User: The target is a response regulator transcription factor from Bacteroidota, possibly a single domain of it: MINCLLIDDEPLALQVLEDFVNRTPYLKLEGKFEEPLLALHVLETKNIDLLFLDIKMPDVSGIDFFRSLPYKPEVIFTTAYSEFAMDGFELKAMDYLLKPISFEKFVAACNRVKAFLESRTVNFKTRDYFFINAAHKLHKIFYNDIQYLEGFKDYTKIYLSNLSSPLLVLHNLKYFEELFQENEFVRIHRSYIVPIRMLNTISRKAVTIGNRSLPVSDNYRDSLFFMIQQISDGAQKRLKIEY

The starting design is a 74-residue minibinder: DDEEQKEELKTLTPEELLDGMMSLIYEHMRDNPDGSGEETYEELLKILLKAFVANSKGDKDRMIDLVMEMLDKL

Backbone model:
Amino acid sequence: MINCLLIDDEPLALQVLEDFVNRTPYLKLEGKFEEPLLALHVLETKNIDLLFLDIKMPDVSGIDFFRSLPYKPEVIFTTAYSEFAMDGFELKAMDYLLKPISFEKFVAACNRVKAFLESRTVNFKTRDYFFINAAHKLHKIFYNDIQYLEGFKDYTKIYLSNLSSPLLVLHNLKYFEELFQENEFVRIHRSYIVPIRMLNTISRKAVTIGNRSLPVSDNYRDSLFFMIQQISDGAQKRLKIEY
Amino acid sequence: DDEEQKEELKTLTPEELLDGMMSLIYEHMRDNPDGSGEETYEELLKILLKAFVANSKGDKDRMIDLVMEMLDKL
Repeated sequence: MINCLLIDDEPLALQVLEDFVNRTPYLKLEGKFEEPLLALHVLETKNIDLLFLDIKMPDVSGIDFFRSLPYKPEVIFTTAYSEFAMDGFELKAMDYLLKPISFEKFVAACNRVKAFLESRTVNFKTRDYFFINAAHKLHKIFYNDIQYLEGFKDYTKIYLSNLSSPLLVLHNLKYFEELFQENEFVRIHRSYIVPIRMLNTISRKAVTIGNRSLPVSDNYRDSLFFMIQQISDGAQKRLKIEY
Repeated sequence: DDEEQKEELKTLTPEELLDGMMSLIYEHMRDNPDGSGEETYEELLKILLKAFVANSKGDKDRMIDLVMEMLDKL
């Protein structure tokens, strides 16, 4: 139920924490890592709710690693050093566990995380931007600046409201479809992805964005109409839907 | 051109620079799901590690140089 990761450069520390996780019924271990950078793939691809993170590791501090994460899970820091407890408080850590860690203190910290997660409204808060490489340049792109995406050979054209020419990115539309899953974008055609906020009219064969008409293909029509059924009544009334 | 990109990178915070570098690594991983890019992946991780060290020292100019180095590997 609560998906967790363990990051600690000491194999024995990982073994202790793994045993404690296995003895805690509401925790699911998704991975354990001796090097924090090896955990990045799992942090990006899986839904991780809780991170157990050693503060002092070779070459990189656990505090600095956590600060750099774009999507921060809840964190319990582990440390042999009591002086780092104040830093965890300022970072809004759920708890600090001084080594050697007892099972009783481990369970108490996990129970606080469980209570916190159960008490809040579930919202996926994504950043309002993403980074992408285009022509060997790092671009920061805000989702709200995107007018639509168009497939073009091996590239995708990203039409942005703040630029007169589209940004050419060497990825197919499937890449962006996956990247944008939580950002209210819909694929309407093998060649088009559109943000729902930009739609004016929707019919079986086409949508409009401003003065532009874009085709809807058969393979994407059902998912388009399903997504439209999920938006609020106020947003639906703004749209002119022709079945 | 390199100088123009470095000026644009100066507008980013240290957290955004690390975030951008992590995004570049994830982009590489998605482009190479069969593991064919493992050597490049390891080089990118080493660059990212250097950026964490530079960040701990408050050396933003070094972080920007490391972003440029990462882009050159891709």

Where do they meet?

Expert: All structures and binding outcomes here are computed predictions, not measurements. The binder's helix 2 spans a target surface that includes Leu40, Ser68, Pro70, Phe131, Asn133 and His171. Helix 3 rests against the target's Leu37, Val60 and Phe65, while helices 1 and 4 reach the stretch from His136 to Leu138.

User: How should p.Leu24Asn rank against the starting design?

Expert: Far below it in predicted binding. Leu24, in helix 2, lies against the target's Asn133 and Leu138. With asparagine, the binder cannot be placed reliably, so its new contacts are unknown. A small polar amide is probably a poor partner for the target's leucine. Leu24 stays.

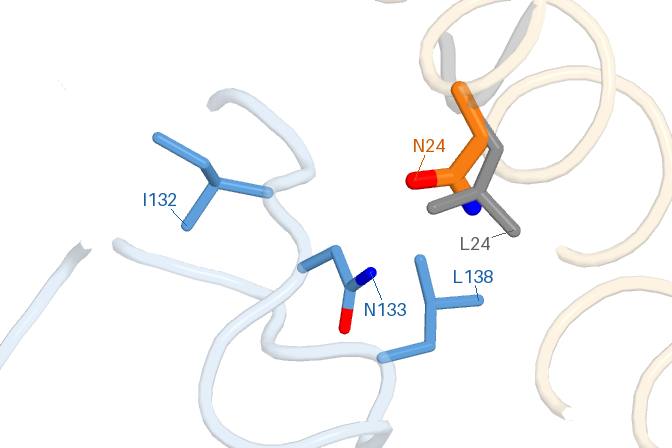
The p.Leu24Asn variant is laid onto the earlier pose, with the old side chain gray, the new one orange, and target Ile132, Asn133 and Leu138 blue. Each close-up shows one of several predicted models, with close polar atoms joined by dashes; the description keeps to bonds found in a majority of the models.

User: Does p.Leu74Gln outperform the starting design?

Expert: No, they are predicted to perform alike. The binder's last residue only grazes the target's Asn133 and His136, whether leucine or glutamine, which may be why polarity matters little there. A salt bridge appears between binder Arg30 and target Glu178 without evident benefit. The mutation is not kept.

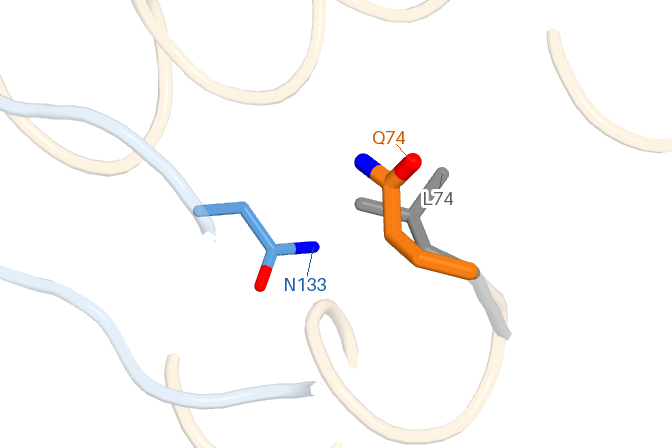
The site of p.Leu74Gln is shown beside target Asn133, with the old binder laid onto the new pose.

User: Does p.Asp19Glu bind more tightly than the starting design?

Expert: Yes, it is predicted to. Asp19, in helix 2, forms a salt bridge with the target's Arg127 and touches Phe131. Glutamate preserves these contacts, reaches the target's Ser68, Pro70 and Tyr129, and hydrogen-bonds to that tyrosine. Its extra methylene seems to give the same charge a more useful reach. Elsewhere, binder Glu15, Met22 and Tyr26 gain contact with target Arg67, Phe65 and Pro70, respectively. This becomes the best design so far.

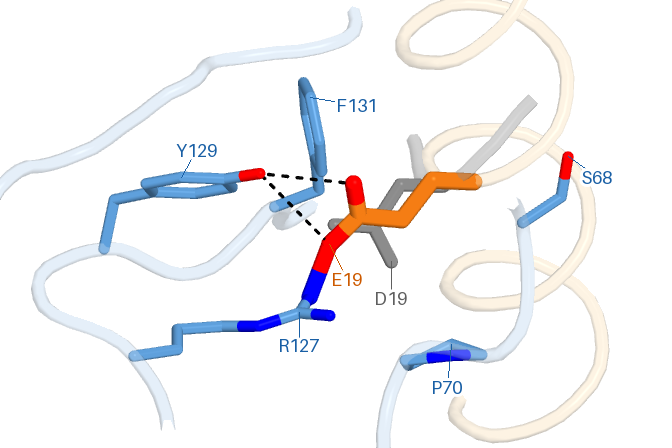
The p.Asp19Glu mutation is shown among target Ser68, Pro70, Arg127, Tyr129 and Phe131.

User: Where does p.Leu49Phe + p.Leu74Ile rank against that design?

Expert: Below it in predicted binding. Leu49, in helix 3, touches the target's Leu37, and phenylalanine extends to Asp59 and Val60 as well. Binder Ile74 only brushes target Asn133, losing the light touch on His136, and binder Glu15 gains a salt bridge to target Arg67. The added contacts do not explain the decline, and neither mutation can be blamed alone. Both are dropped.

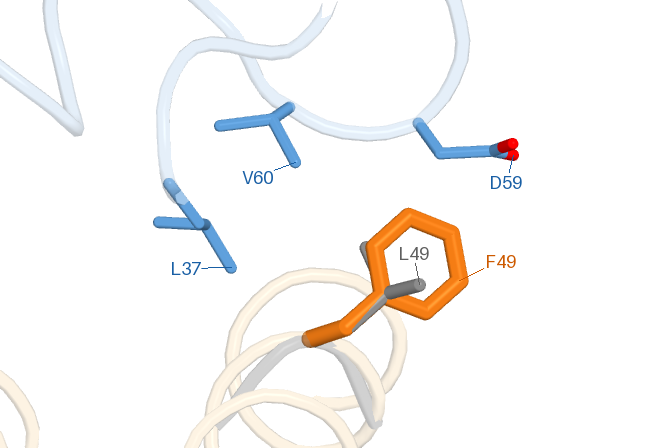
The p.Leu49Phe mutation is shown with target Leu37, Asp59 and Val60.

User: Does p.Glu15Ile outperform the best design so far?

Expert: Yes, by a large predicted margin. Glu15, early in helix 2, leans on the target's Arg67, whereas isoleucine lies against both Arg67 and Asp64. It may cover the nonpolar parts of those side chains while removing a negative charge near the aspartate. It is carried forward with Glu19.

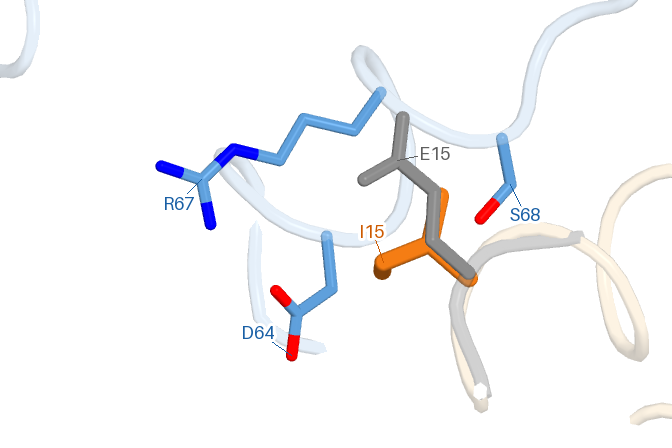
The p.Glu15Ile mutation is shown with target Asp64, Arg67 and Ser68.

User: Does adding p.Ile15Leu + p.Leu48Met tighten binding?

Expert: No, predicted binding is weaker. Leu15 keeps the target's Arg67 but loses Asp64, while position 48, in helix 3, touches target Leu37 either way. The binder's Glu19 and Leu49 lose contact with target Pro70 and Leu37, respectively, and its Arg30 loses a hydrogen bond to target Tyr175, although binder Met29 and Arg30 gain other contacts. Isoleucine's shape may fit position 15 better, but this trial does not isolate it. Neither mutation is kept.

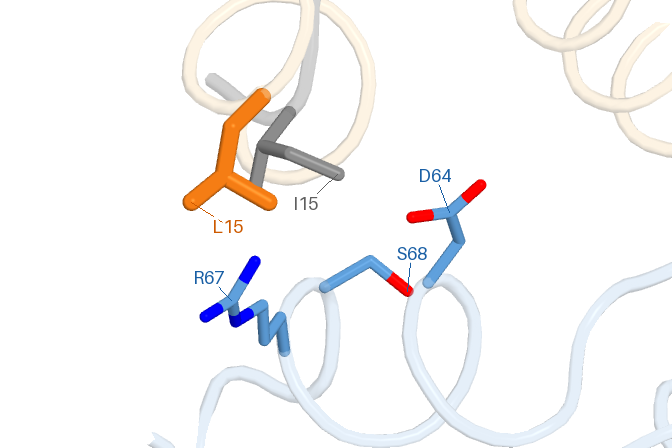
The p.Ile15Leu mutation is shown with target Asp64, Arg67 and Ser68.

User: How should p.Leu49Lys rank against the best design so far?

Expert: About level in predicted binding. Lysine retains leucine's contact with the target's Leu37 and adds salt bridges to Glu35 and Asp59. The cost of taking charged groups out of water and restraining a flexible side chain may cancel their attraction. Leu49 stays.

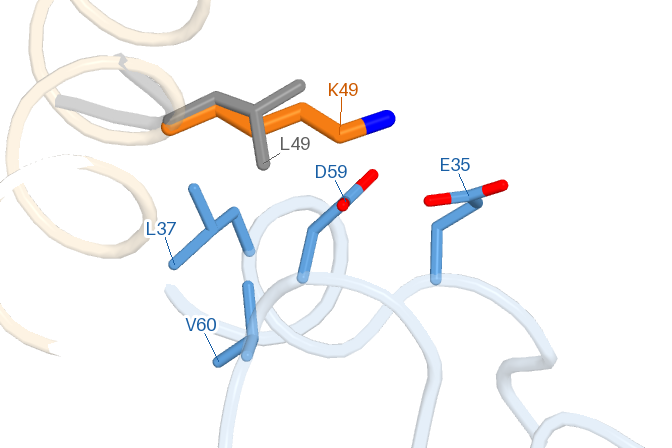
The p.Leu49Lys mutation is shown with target Glu35, Leu37, Asp59 and Val60.

User: Does p.Tyr26Phe outperform the best design so far?

Expert: No, it is predicted to underperform by a wide margin. Tyr26, in helix 2, sits against the target's Leu40, Glu44, Pro70 and Tyr71, and phenylalanine keeps all but Tyr71. The hydroxyl may suit this partly polar patch, though the modest change in contacts does not fully explain so large a drop. Tyr26 is retained.

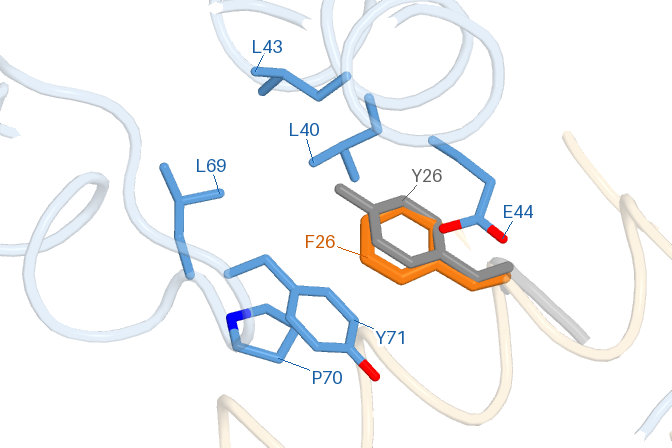
The p.Tyr26Phe mutation is shown among target Leu40, Glu44, Pro70 and Tyr71.

User: Does p.Glu4Asp + p.Phe52Asp bind more tightly than the best design so far?

Expert: No, binding is predicted to be far weaker. Glu4, in helix 1, has no consistent target contact, whereas Phe52, in helix 3, nestles among the target's Leu37, Val60, Asp64 and Phe65. The variant has no dependable modelled position. Putting a carboxylate into a largely hydrophobic patch, beside another aspartate, is the likelier cause, although the mutations are not tested separately. Both are discarded.

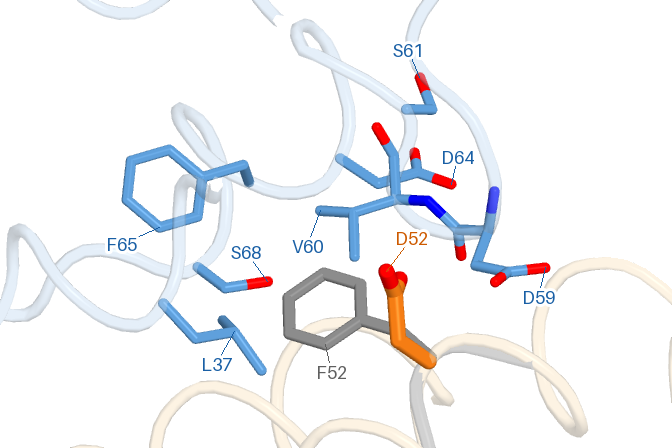
The p.Phe52Asp mutation is shown near target Leu37, Val60, Asp64 and Phe65, with the variant laid onto the earlier pose.

User: Where does p.Leu12Met rank?

Expert: Level with the best design so far, by prediction. This binder loop residue touches the target's Phe131 as either leucine or methionine, suggesting that both hydrophobic side chains serve. A new salt bridge from binder Glu4 to target Lys137 brings no clear advantage, and Leu12 stays.

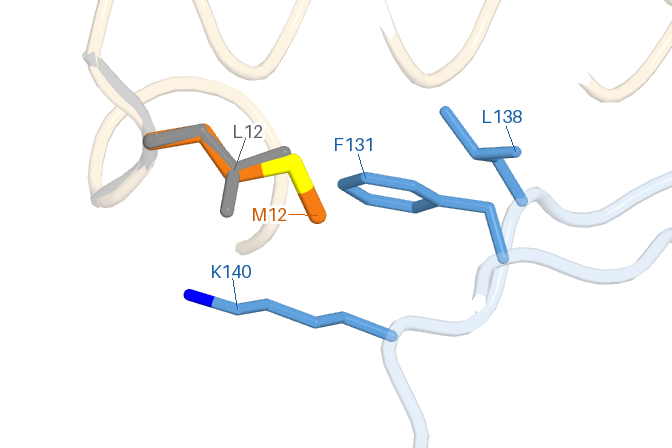
The p.Leu12Met mutation is shown with target Phe131, Leu138 and Lys140.

User: Does p.Arg30Leu outperform the best design so far?

Expert: No, its computed binding is far worse. Arg30, in helix 2, forms a salt bridge with the target's Glu44 and both rests on and hydrogen-bonds to Tyr175. Leucine still touches that tyrosine but can make neither polar interaction, which probably accounts for the loss. Arg30 is kept.

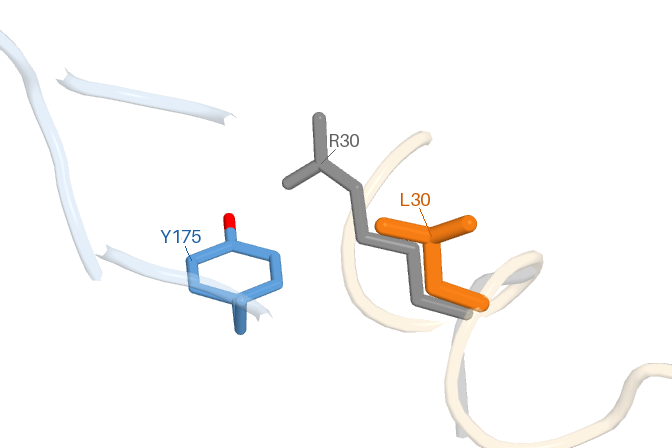
The site of p.Arg30Leu is shown beside target Tyr175, with the old binder laid onto the new pose.

User: Does p.Met22Leu tighten binding?

Expert: No, it is predicted to bind far more weakly than the best design so far. Met22, in helix 2, fits among the target's Leu40, Phe65, Ser68, Leu69 and Pro70. Leucine no longer reaches Phe65. Its branched end may fit less well than flexible methionine, but the contacts alone do not establish why the penalty is so large. The mutation is dropped.

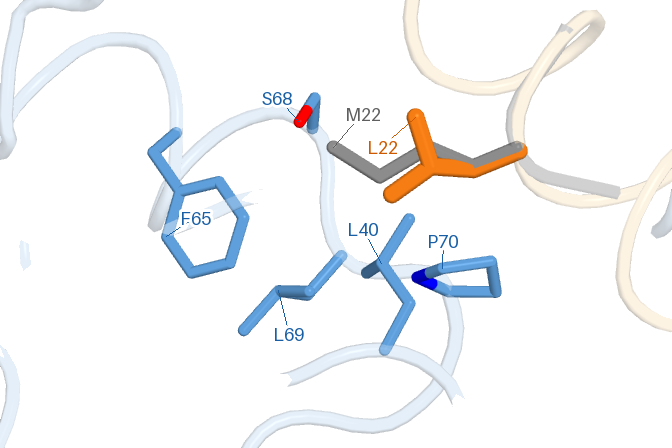
The p.Met22Leu mutation is shown among target Leu40, Phe65, Ser68, Leu69 and Pro70.

User: How should p.Glu19Gln + p.Tyr26Met rank?

Expert: Below the best design so far in predicted binding. Gln19 keeps the hydrogen bond to the target's Tyr129 and adds another to the backbone of Arg67, but loses the Arg127 salt bridge and the Pro70 contact. Met26 holds the target's Glu44 and Pro70 while giving up Leu40 and Tyr71. Binder Arg30 also loses its hydrogen bond to target Tyr175. The missing charge, the missing ring or both could be responsible, and neither mutation is kept.

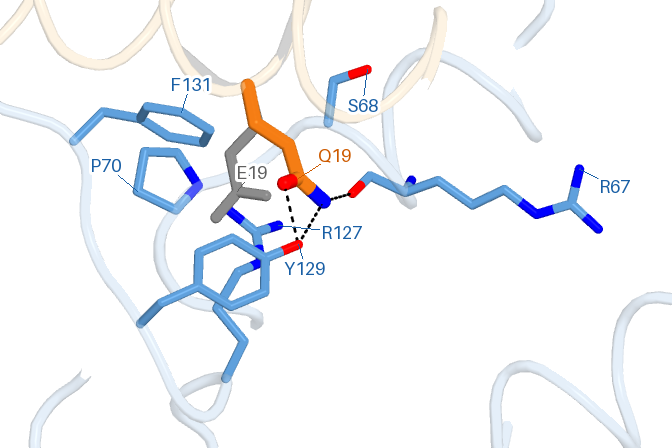
The p.Glu19Gln mutation is shown with target Arg67, Ser68, Pro70, Arg127, Tyr129 and Phe131.

User: Does p.Glu19Lys + p.Arg30Asn outperform the best design so far?

Expert: No, it is expected to underperform. Lys19 leaves the target's Arg127, Tyr129 and Phe131 and lies along Ser68, Leu69 and Pro70, near the like charge of Lys72. Asn30 replaces the salt bridge to target Glu44 with a hydrogen bond and loses Tyr175. The binder shifts, and its Gln5, Leu9 and Leu12 lose their packing against the target. Disrupted charge pairing at either position could contribute. Both mutations are left behind.

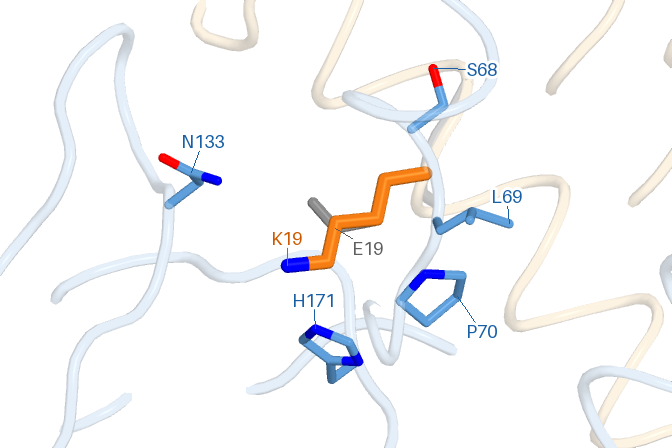
The site of p.Glu19Lys is shown with target Ser68, Leu69, Pro70, Asn133 and His171, with the old binder laid onto the new pose.

User: Does p.Met22Ile + p.Val53Arg bind more tightly than the best design so far?

Expert: Yes, predicted binding is tighter. Ile22 keeps the target's Leu40, Ser68 and Pro70 but loses Phe65 and Leu69. In helix 3, Val53 merely touches target Asp59, while arginine adds a salt bridge to it. That bridge may outweigh a loss at position 22, or isoleucine may suit the site in a way leucine does not. Neither mutation can take the credit alone, and both are kept.

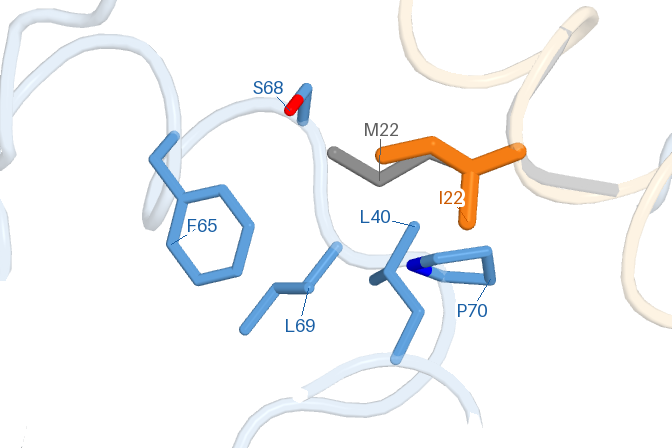
The p.Met22Ile mutation is shown among target Leu40, Phe65, Ser68, Leu69 and Pro70.

User: Which design is best overall?

Expert: The one carrying p.Glu15Ile + p.Asp19Glu + p.Met22Ile + p.Val53Arg. It is predicted to bind far better than the start, with a confidently modelled interface.

Its sequence is: DDEEQKEELKTLTPIELLEGMISLIYEHMRDNPDGSGEETYEELLKILLKAFRANSKGDKDRMIDLVMEMLDKL

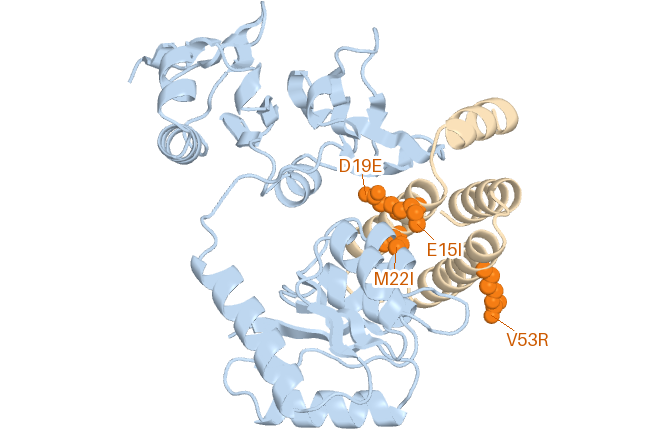
The whole final complex is shown with the target pale blue, the binder pale orange, and side chains that differ from the start as orange spheres.

User: What does this target want from a binder?

Expert: The predictions favor a helix 2 that mixes hydrophobic packing with matched charges. That means isoleucine at 15 against target Asp64 and Arg67, glutamate at 19 for target Arg127 and Tyr129, leucine at 24 against target Leu138, tyrosine at 26 beside target Pro70 and Tyr71, and arginine at 30 for target Glu44 and Tyr175. Position 22 appears sensitive to shape: methionine beats leucine, and isoleucine does well when accompanied by Arg53, which faces target Asp59. On helix 3, Phe52 probably anchors the binder in the target's hydrophobic patch.

The predictions argue against asparagine at 24, phenylalanine at 26 and leucine at 22 or 30. Less certainly, since these come from paired mutations, they disfavor losing the negative charge at 19 or placing one at 52. Binder positions 12, 49 and 74 each tolerate the single substitution tried, and extra contacts or salt bridges do not by themselves ensure better predicted binding.